Biochemist: The target is a bacterial nucleotidyltransferase domain-containing protein: MTHRAPRESDRGSGPSATVGDPLVAEAVRCLVDALRPEQIYLFGSRGRGDSREDSDYDFMVVVPDSDLPPHRRAQLAHLALRDVRLAADILVWTRQEFDRFLPVVGSLAATILREGRLLYAA

The starting nanobody, numbered sequentially along its chain, is: QVQLVESGGGLVQPGGRLRLSCAASGFTFRLFLMQWYRQSPGTERELVAAIALSGGGTDYGDSVKGRFTISRDNAKTTVYLEMNSLKPEDTATYYCSARGARLLYWGRGTQVTVSS

Predicted structure:
């Protein structure tokens, strides 16, 4: 299949694949240190590879669990990146939240798999 | 090399049951969304069922909801589709698919024919 929009296999599937940008590598390190995630994805225009120079970096950080609502988790993630010089939008979902929506066509999680890049996996 | 090998298809009467299996190799199975699609001649492939990595999230196409069940065994790197209450409209080639970040793999398909 195609899922309405056919796609070839991409060879950049490694769990630690970094786009080669040292700012992205630093951001990933900071997020891992602060949040101890299972996975980090880059998505949006940077994940698709059609970004402009001034585009934000969209990160999805998947953590095992959390007792905080999603917006408070995102605040902690932004704090973790305070000294990294890139403009980021960060979502922090639990494994359960991400996996709940991953199979749902058109969801954000499904879009991240279709278009994003896996930057880190524990 | 990536392989997805479907099995379990065949001819069955309406109201019957089948269990499809898809044995996977060549990639880190636990990191992939596993899916079943189907296609009848002259139509586009349609999503039948999907199951998330290890969190248990699932979704189903409207026409199979309540009749089909997807499951996975990460230790055996295998995904299953239990098909109950089969109808002639379920006749199709069923494909296993694995989706990772910007990665999409397909099996060769297995034929399911529901005929009275």
């Amino acid at each position: 299949m195609t899922h309405r929009a056919p796609r070839e296999s991409d060879r950049g599937s490694g769990p630690s694949a970094t786009v080669g940008d040292p700012l992205v590598a630093e951001a990933v390190r900071c997020l891992v240190d602060a949040l101890r995630p299972e996975q980090i994805y880059l998505f949006g225009s940077r994940g698709r590879g059609d970004s402009r120079e001034d585009s934000d970096y969209d990160f999805m950080v998947v953590v095992p669990d959390s007792d905080l609502p999603p917006h408070r988790r995102a605040q902690l993630a932004h704090l973790a990146l305070r000294d990294v010089r890139l403009a980021a939008d960060i979502l922090v979902w639990t494994r359960q939240e991400f996996d709940r929506f991953l199979p749902v066509v058109g969801s954000l999680a499904a879009t991240i798999l279709r278009e994003g890049r896996l930057l880190y996996a524990a | 090399q990536v392989q997805l090998v479907e099995s379990g298809g065949g001819l069955v009467q309406p109201g019957g049951r089948l269990r499809l299996s898809c044995a996977a190799s060549g990639f880190t199975f636990r990191l992939f969304l596993m899916q079943w699609y189907r296609q009848s001649p002259g139509t586009e492939r349609e999503l039948v069922a999907a199951i998330a990595l290890s969190g248990g999230g699932t979704d189903y196409g409207d026409s199979v909801k309540g009749r089909f069940t997807i499951s996975r065994d990460n230790a055996k790197t295998t995904v299953y589709l239990e098909m109950n209450s089969l109808k002639p409209e379920d006749t199709a080639t069923y494909y296993c698919s694995a989706r990772g970040a910007r990665l999409l793999y397909w099996g060769r398909g297995t034929q399911v024919t529901v005929s009275s």

Every structure and outcome here is computed, and none has been tested experimentally.

With L33Y in CDR1, would you expect a stronger or weaker binder?

Structural biologist: Far weaker, by prediction. The binder's Leu33 rests against the target's Leu102, Pro103 and Leu113, and with tyrosine no reliable binding arrangement emerges. The larger ring may fit this hydrophobic patch poorly in the starting design.

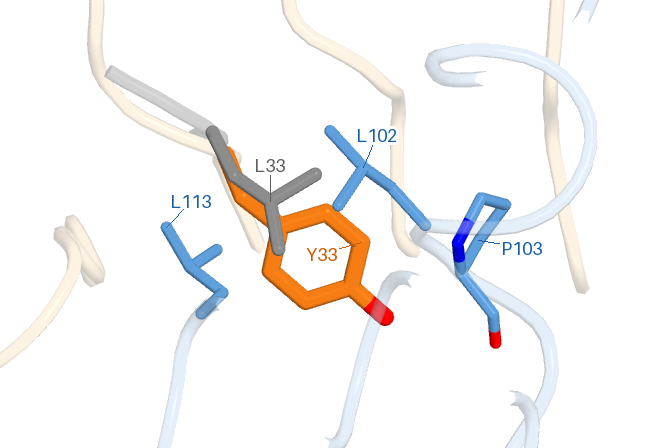
L33Y, with the old side chain gray, the new one orange, and target Leu102, Pro103 and Leu113 blue. Throughout, dashed lines are the polar contacts of just the one model drawn; a bond that most other predictions lack is treated as absent in the text.

Biochemist: Do G57K in CDR2 and R99Y, R102H and Y105T in CDR3 together favour binding or disfavour it?

Structural biologist: They strongly disfavour it in the prediction, leaving the nanobody's placement uncertain. The binder loses Arg99, which leans on target Leu113, and Arg102, which hydrogen-bonds to the target backbone at Gly47, Arg48 and Glu115. Histidine probably lacks that reach, but no single mutation can be blamed.

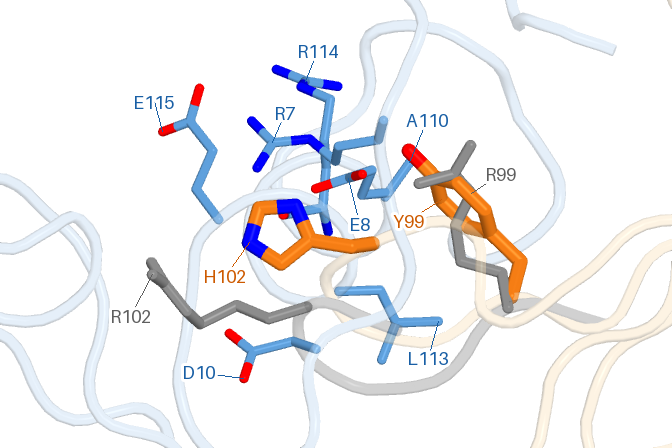
R102H and R99Y laid onto the earlier pose, near target Leu113, Arg114 and Glu115.

Biochemist: Should a mutant with L31F, L53F, G56I and L103V bind worse than the working design?

Structural biologist: No, it is predicted to bind better, and all four mutations carry forward. In CDR1, Phe31 packs against target Gln39 and Ala121, where leucine only grazed Gln39. In CDR2, Phe53 extends leucine's contact with target Leu102 to Arg95, Phe98 and Asp99, while Ile56 newly reaches target Gln96. The binder's position 103 stays out of contact. Broader packing plausibly outweighs a few losses elsewhere, though the credit is shared.

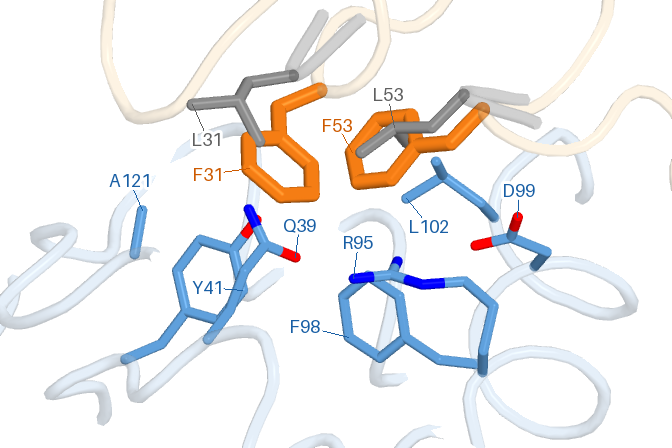
L53F and L31F with target Gln39, Arg95, Phe98, Asp99, Leu102 and Ala121.

Biochemist: Could D59S in CDR2 weaken the interaction?

Structural biologist: Unlikely; the predicted binding strengthens, so Ser59 joins the working design. Aspartate only brushes target Pro103, whereas serine packs against it and hydrogen-bonds to its backbone. A hydroxyl can donate that bond, which a charged carboxylate cannot.

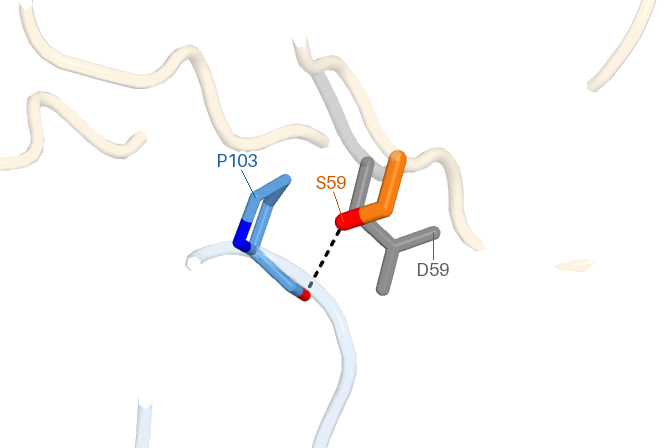
D59S beside target Pro103.

Biochemist: Is L33S likely to strengthen binding?

Structural biologist: No, it is predicted to weaken it greatly, with no dependable pose. Serine is probably too small and polar to replace leucine against the target's Leu102, Pro103 and Leu113.

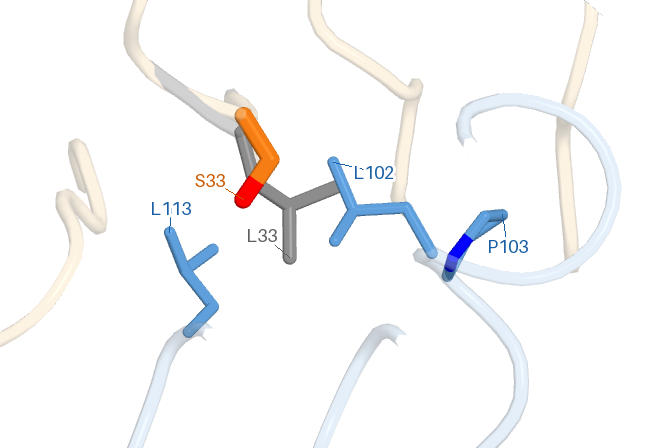
L33S laid onto the earlier pose, with target Leu102, Pro103 and Leu113.

Biochemist: Would G100V in CDR3 give a stronger or weaker binder?

Structural biologist: Much weaker in the prediction, which finds no convincing complex. The binder's Gly100 only skims target Leu113. Valine may crowd that spot or restrict a backbone shape that glycine allows.

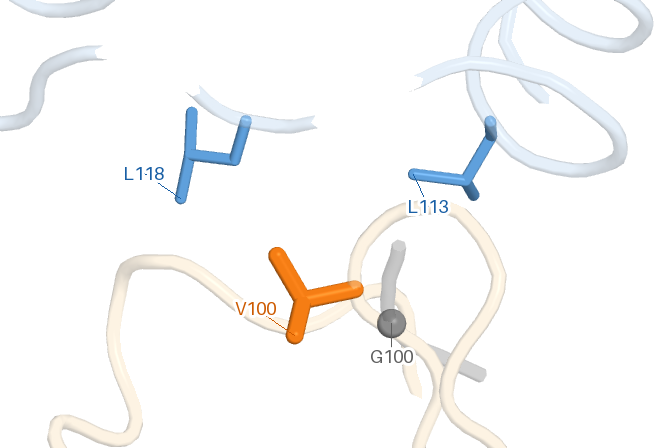
G100V near target Leu113 and Leu118.

Biochemist: Does L104Y in CDR3 favour binding or disfavour it?

Structural biologist: Neither, the predictions suggest. Leucine and tyrosine both lack lasting contact with the target here, and the working design keeps leucine.

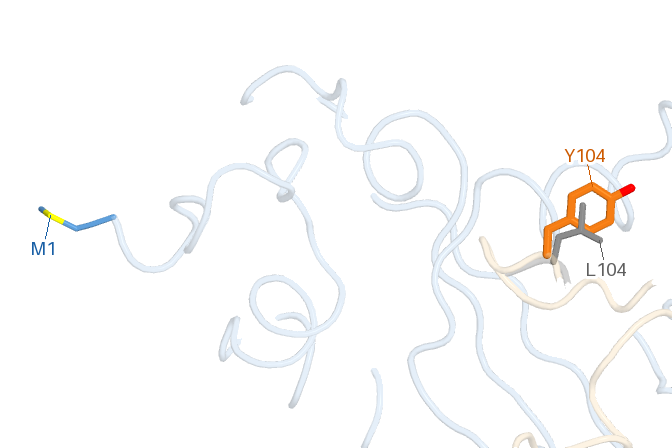
L104Y with target Met1.

Biochemist: Should the T58F mutant, in CDR2, bind worse than the working design?

Structural biologist: Yes, its predicted binding is worse. Threonine and phenylalanine both just graze target Pro103, so the contacts don't explain the loss.

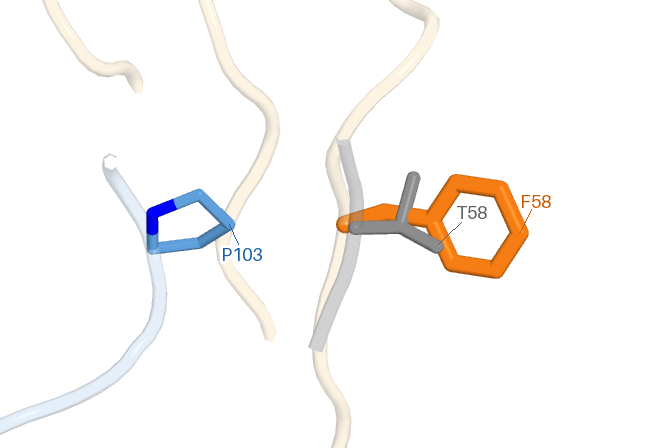
T58F near target Pro103.

Biochemist: Could S59Y, G100V, L104S and Y105N together weaken the interaction?

Structural biologist: Yes, predicted binding falls sharply and no pose is trustworthy. The binder gives up the serine that bonds to target Pro103, while its positions 104 and 105 have no stable contacts to lose. G100V is damaging alone and could suffice, so we learn little about the others.

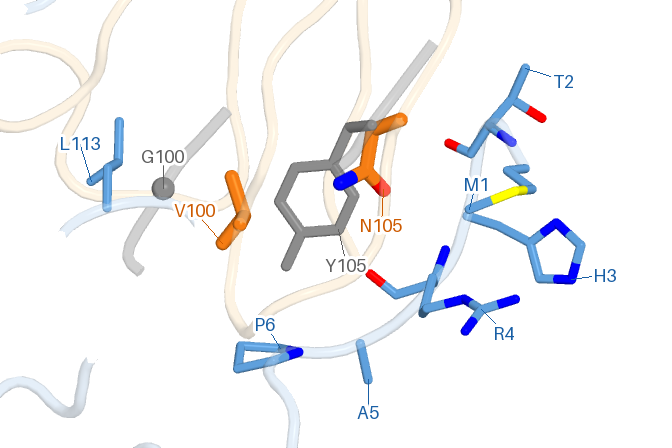
Y105N and G100V laid onto the earlier pose, with target residues Met1 to Pro6 and Leu113.

Biochemist: Are I56N, R102T, L104F and Y105V likely to strengthen binding?

Structural biologist: No, they are predicted to weaken it, and the nanobody shifts. Thr102 keeps none of arginine's hydrogen bonds to the target backbone, and Asn56 only brushes target Gln96, where isoleucine packed. The binder's Phe104 picks up target Pro6 and its Val105 makes no lasting contact, while Phe53 slips off target Asp99 and Leu102. Losing the arginine is a plausible cause, but it isn't isolated.

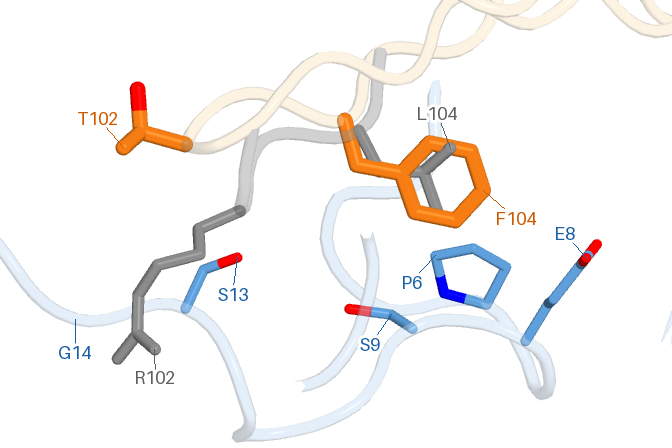
R102T and L104F, with the old binder laid onto the new pose, near target Pro6, Glu8 and Ser9.

Biochemist: Would you call the G57N mutant stronger or weaker?

Structural biologist: Weaker, as modelled. Asparagine presses on target Asp99, Arg100 and Pro103, which glycine hardly meets. However, the pose moves, and the binder loses Ser54's hydrogen bond to target Asp99 and Ile56's packing on target Gln96. The added side chain seems to displace useful neighbours.

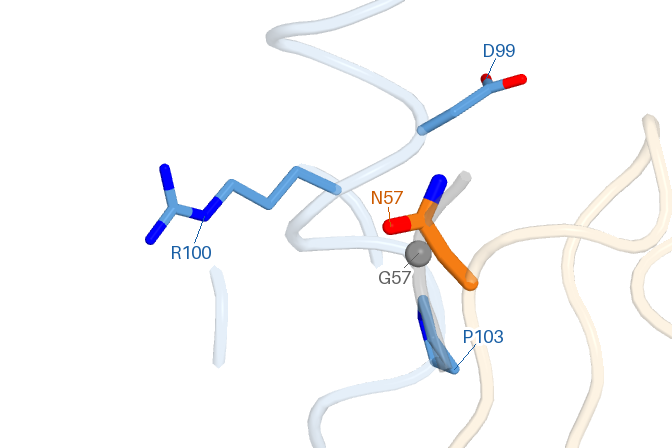
G57N with target Asp99, Arg100 and Pro103.

Biochemist: Does V103I in CDR3 favour binding or disfavour it?

Structural biologist: Neither, by prediction, so valine stays. Neither side chain holds a contact. The binder's Arg102 regains a hydrogen bond to the backbone of target Arg48, without evident benefit.

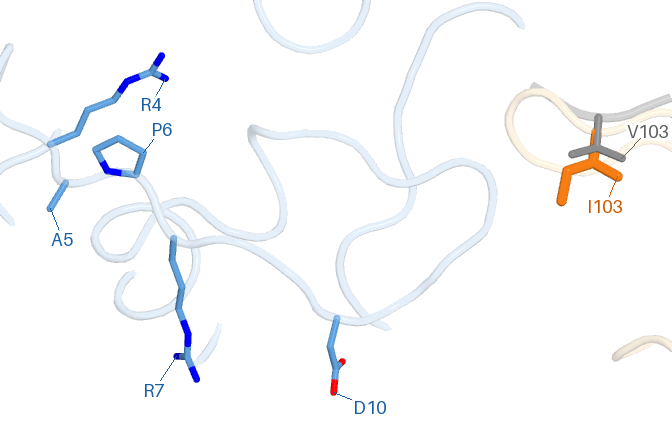
V103I with target Arg4, Pro6, Arg7 and Asp10.

Biochemist: Should the reversion F31L bind worse than the working design?

Structural biologist: No, predicted binding is about the same, and Phe31 stays. The ring's packing on target Gln39 and Ala121 fades to light touches, while the pose shifts and the binder's Ala50 meets target Pro103. So the ring seems dispensable here.

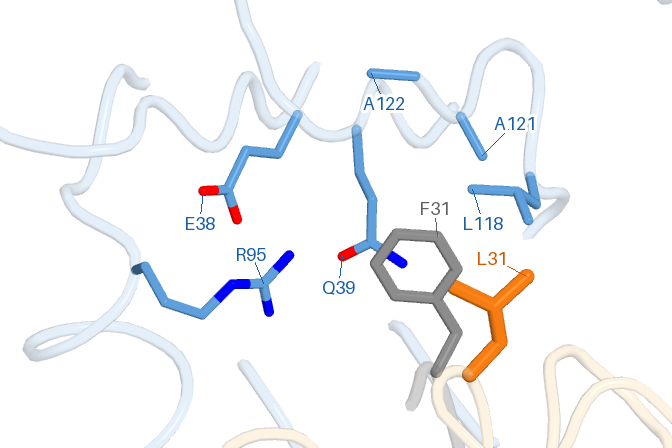
F31L with target Gln39, Leu118 and Ala121.

Biochemist: Could G100M weaken the interaction?

Structural biologist: Yes, the predicted loss is large, with no credible pose. Flexible methionine fares as badly as branched valine, suggesting that the binder needs glycine's small size or backbone freedom beside target Leu113.

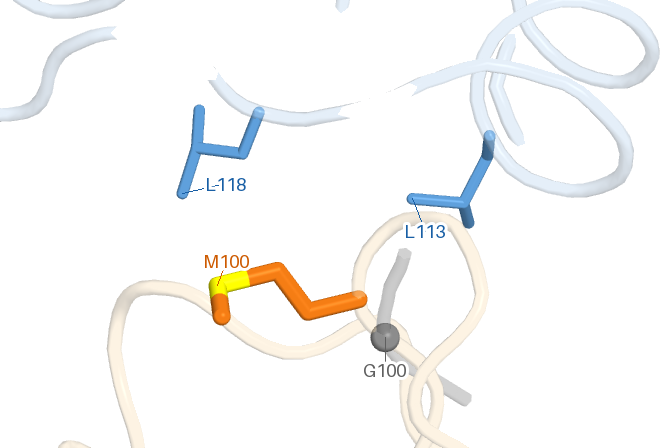
G100M near target Leu113 and Leu118.

Biochemist: Is R99P likely to strengthen binding?

Structural biologist: No, it is expected to weaken it severely, and the complex becomes uncertain. Proline removes the long side chain lying against target Leu113, and its rigid backbone may also distort CDR3.

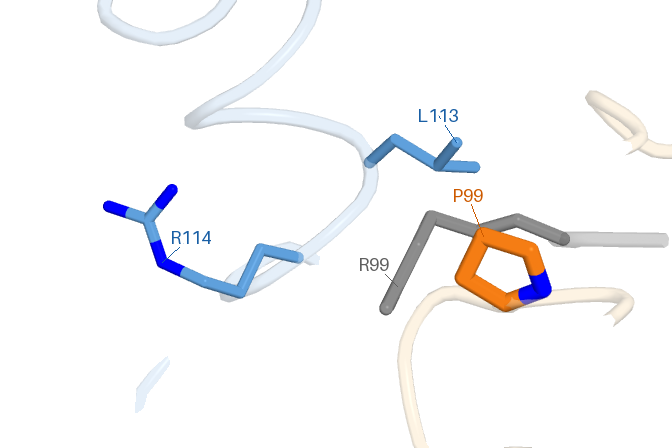
R99P beside target Leu113 and Arg114.

Biochemist: If L33Y is made in the present working design, is the result stronger or weaker?

Structural biologist: Stronger, by prediction, and Tyr33 is kept. It retains leucine's packing on target Leu102 and Leu113, but not Pro103. The binder's Phe31 gains target Glu38 and its Arg102 bonds to the backbone of target Gly116, while Ser59 lets go of target Pro103 and Phe53 of target Leu113. The same mutation is very harmful in the starting design, so the changes since then presumably let the interface accommodate the ring.

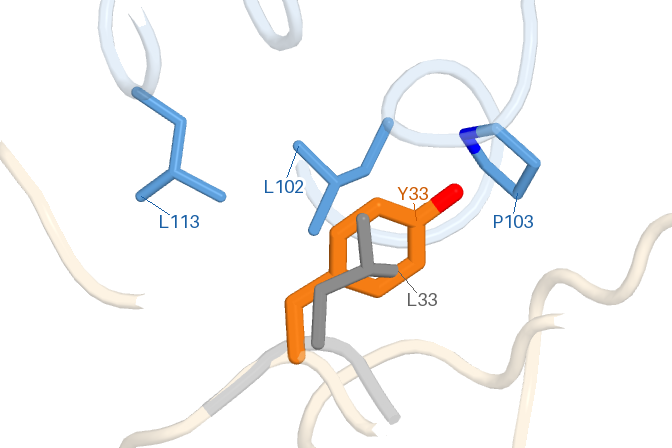
L33Y with target Leu102, Pro103 and Leu113.

Biochemist: Does F53Y favour binding or disfavour it?

Structural biologist: It strongly disfavours it in the prediction. Tyrosine keeps the packing on target Arg95, Phe98, Asp99 and Leu102 and adds hydrogen bonds to target Tyr41 and Asp99, though the binder's Phe31 loses target Glu38. These contacts don't explain so large a drop; burying a hydroxyl may cost more than its bond repays.

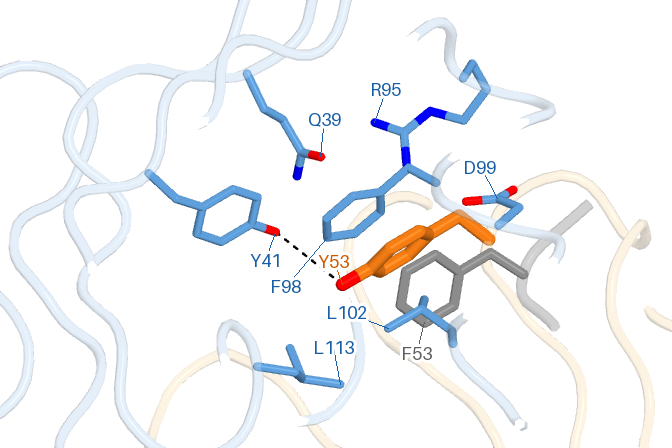
F53Y with target Tyr41, Arg95, Phe98, Asp99 and Leu102.

Biochemist: Which design comes out best?

Structural biologist: The one with L31F, L33Y, L53F, G56I, D59S and L103V, predicted to bind far better than the start, with a confidently modelled interface: QVQLVESGGGLVQPGGRLRLSCAASGFTFRFFYMQWYRQSPGTERELVAAIAFSGIGTSYGDSVKGRFTISRDNAKTTVYLEMNSLKPEDTATYYCSARGARVLYWGRGTQVTVSS

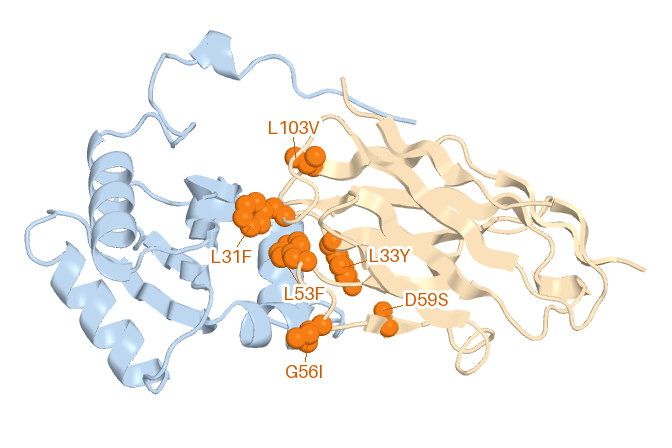
The final complex, target pale blue and binder pale orange, with side chains that differ from the start as orange spheres.

Biochemist: What does this target want from a binder?

Structural biologist: The predictions favour hydrophobic cover around the target's Phe98, Leu102 and Leu113, supplied by the binder's Phe53, the long side chain of Arg99, and a large residue at 33: leucine or, in the right context, tyrosine. The binder's Ile56 adds packing on target Gln96, and serine is preferred over aspartate at 59.

Polar anchors surround that patch. The binder's Arg102 bonds to the target backbone at Gly47, Arg48, Glu115 and Gly116, its Ser54 to target Asp99, and its Arg30 to the backbone of target Ala122.

Within the binder, the predictions favour glycine at 57 and 100 and tolerate the hydrophobic swaps tried at 31, 103 and 104. They argue against serine at 33, tyrosine at 53, phenylalanine at 58 and proline at 99. Extra contacts alone don't ensure better predicted binding, and a mutation's value can depend on the rest of the design.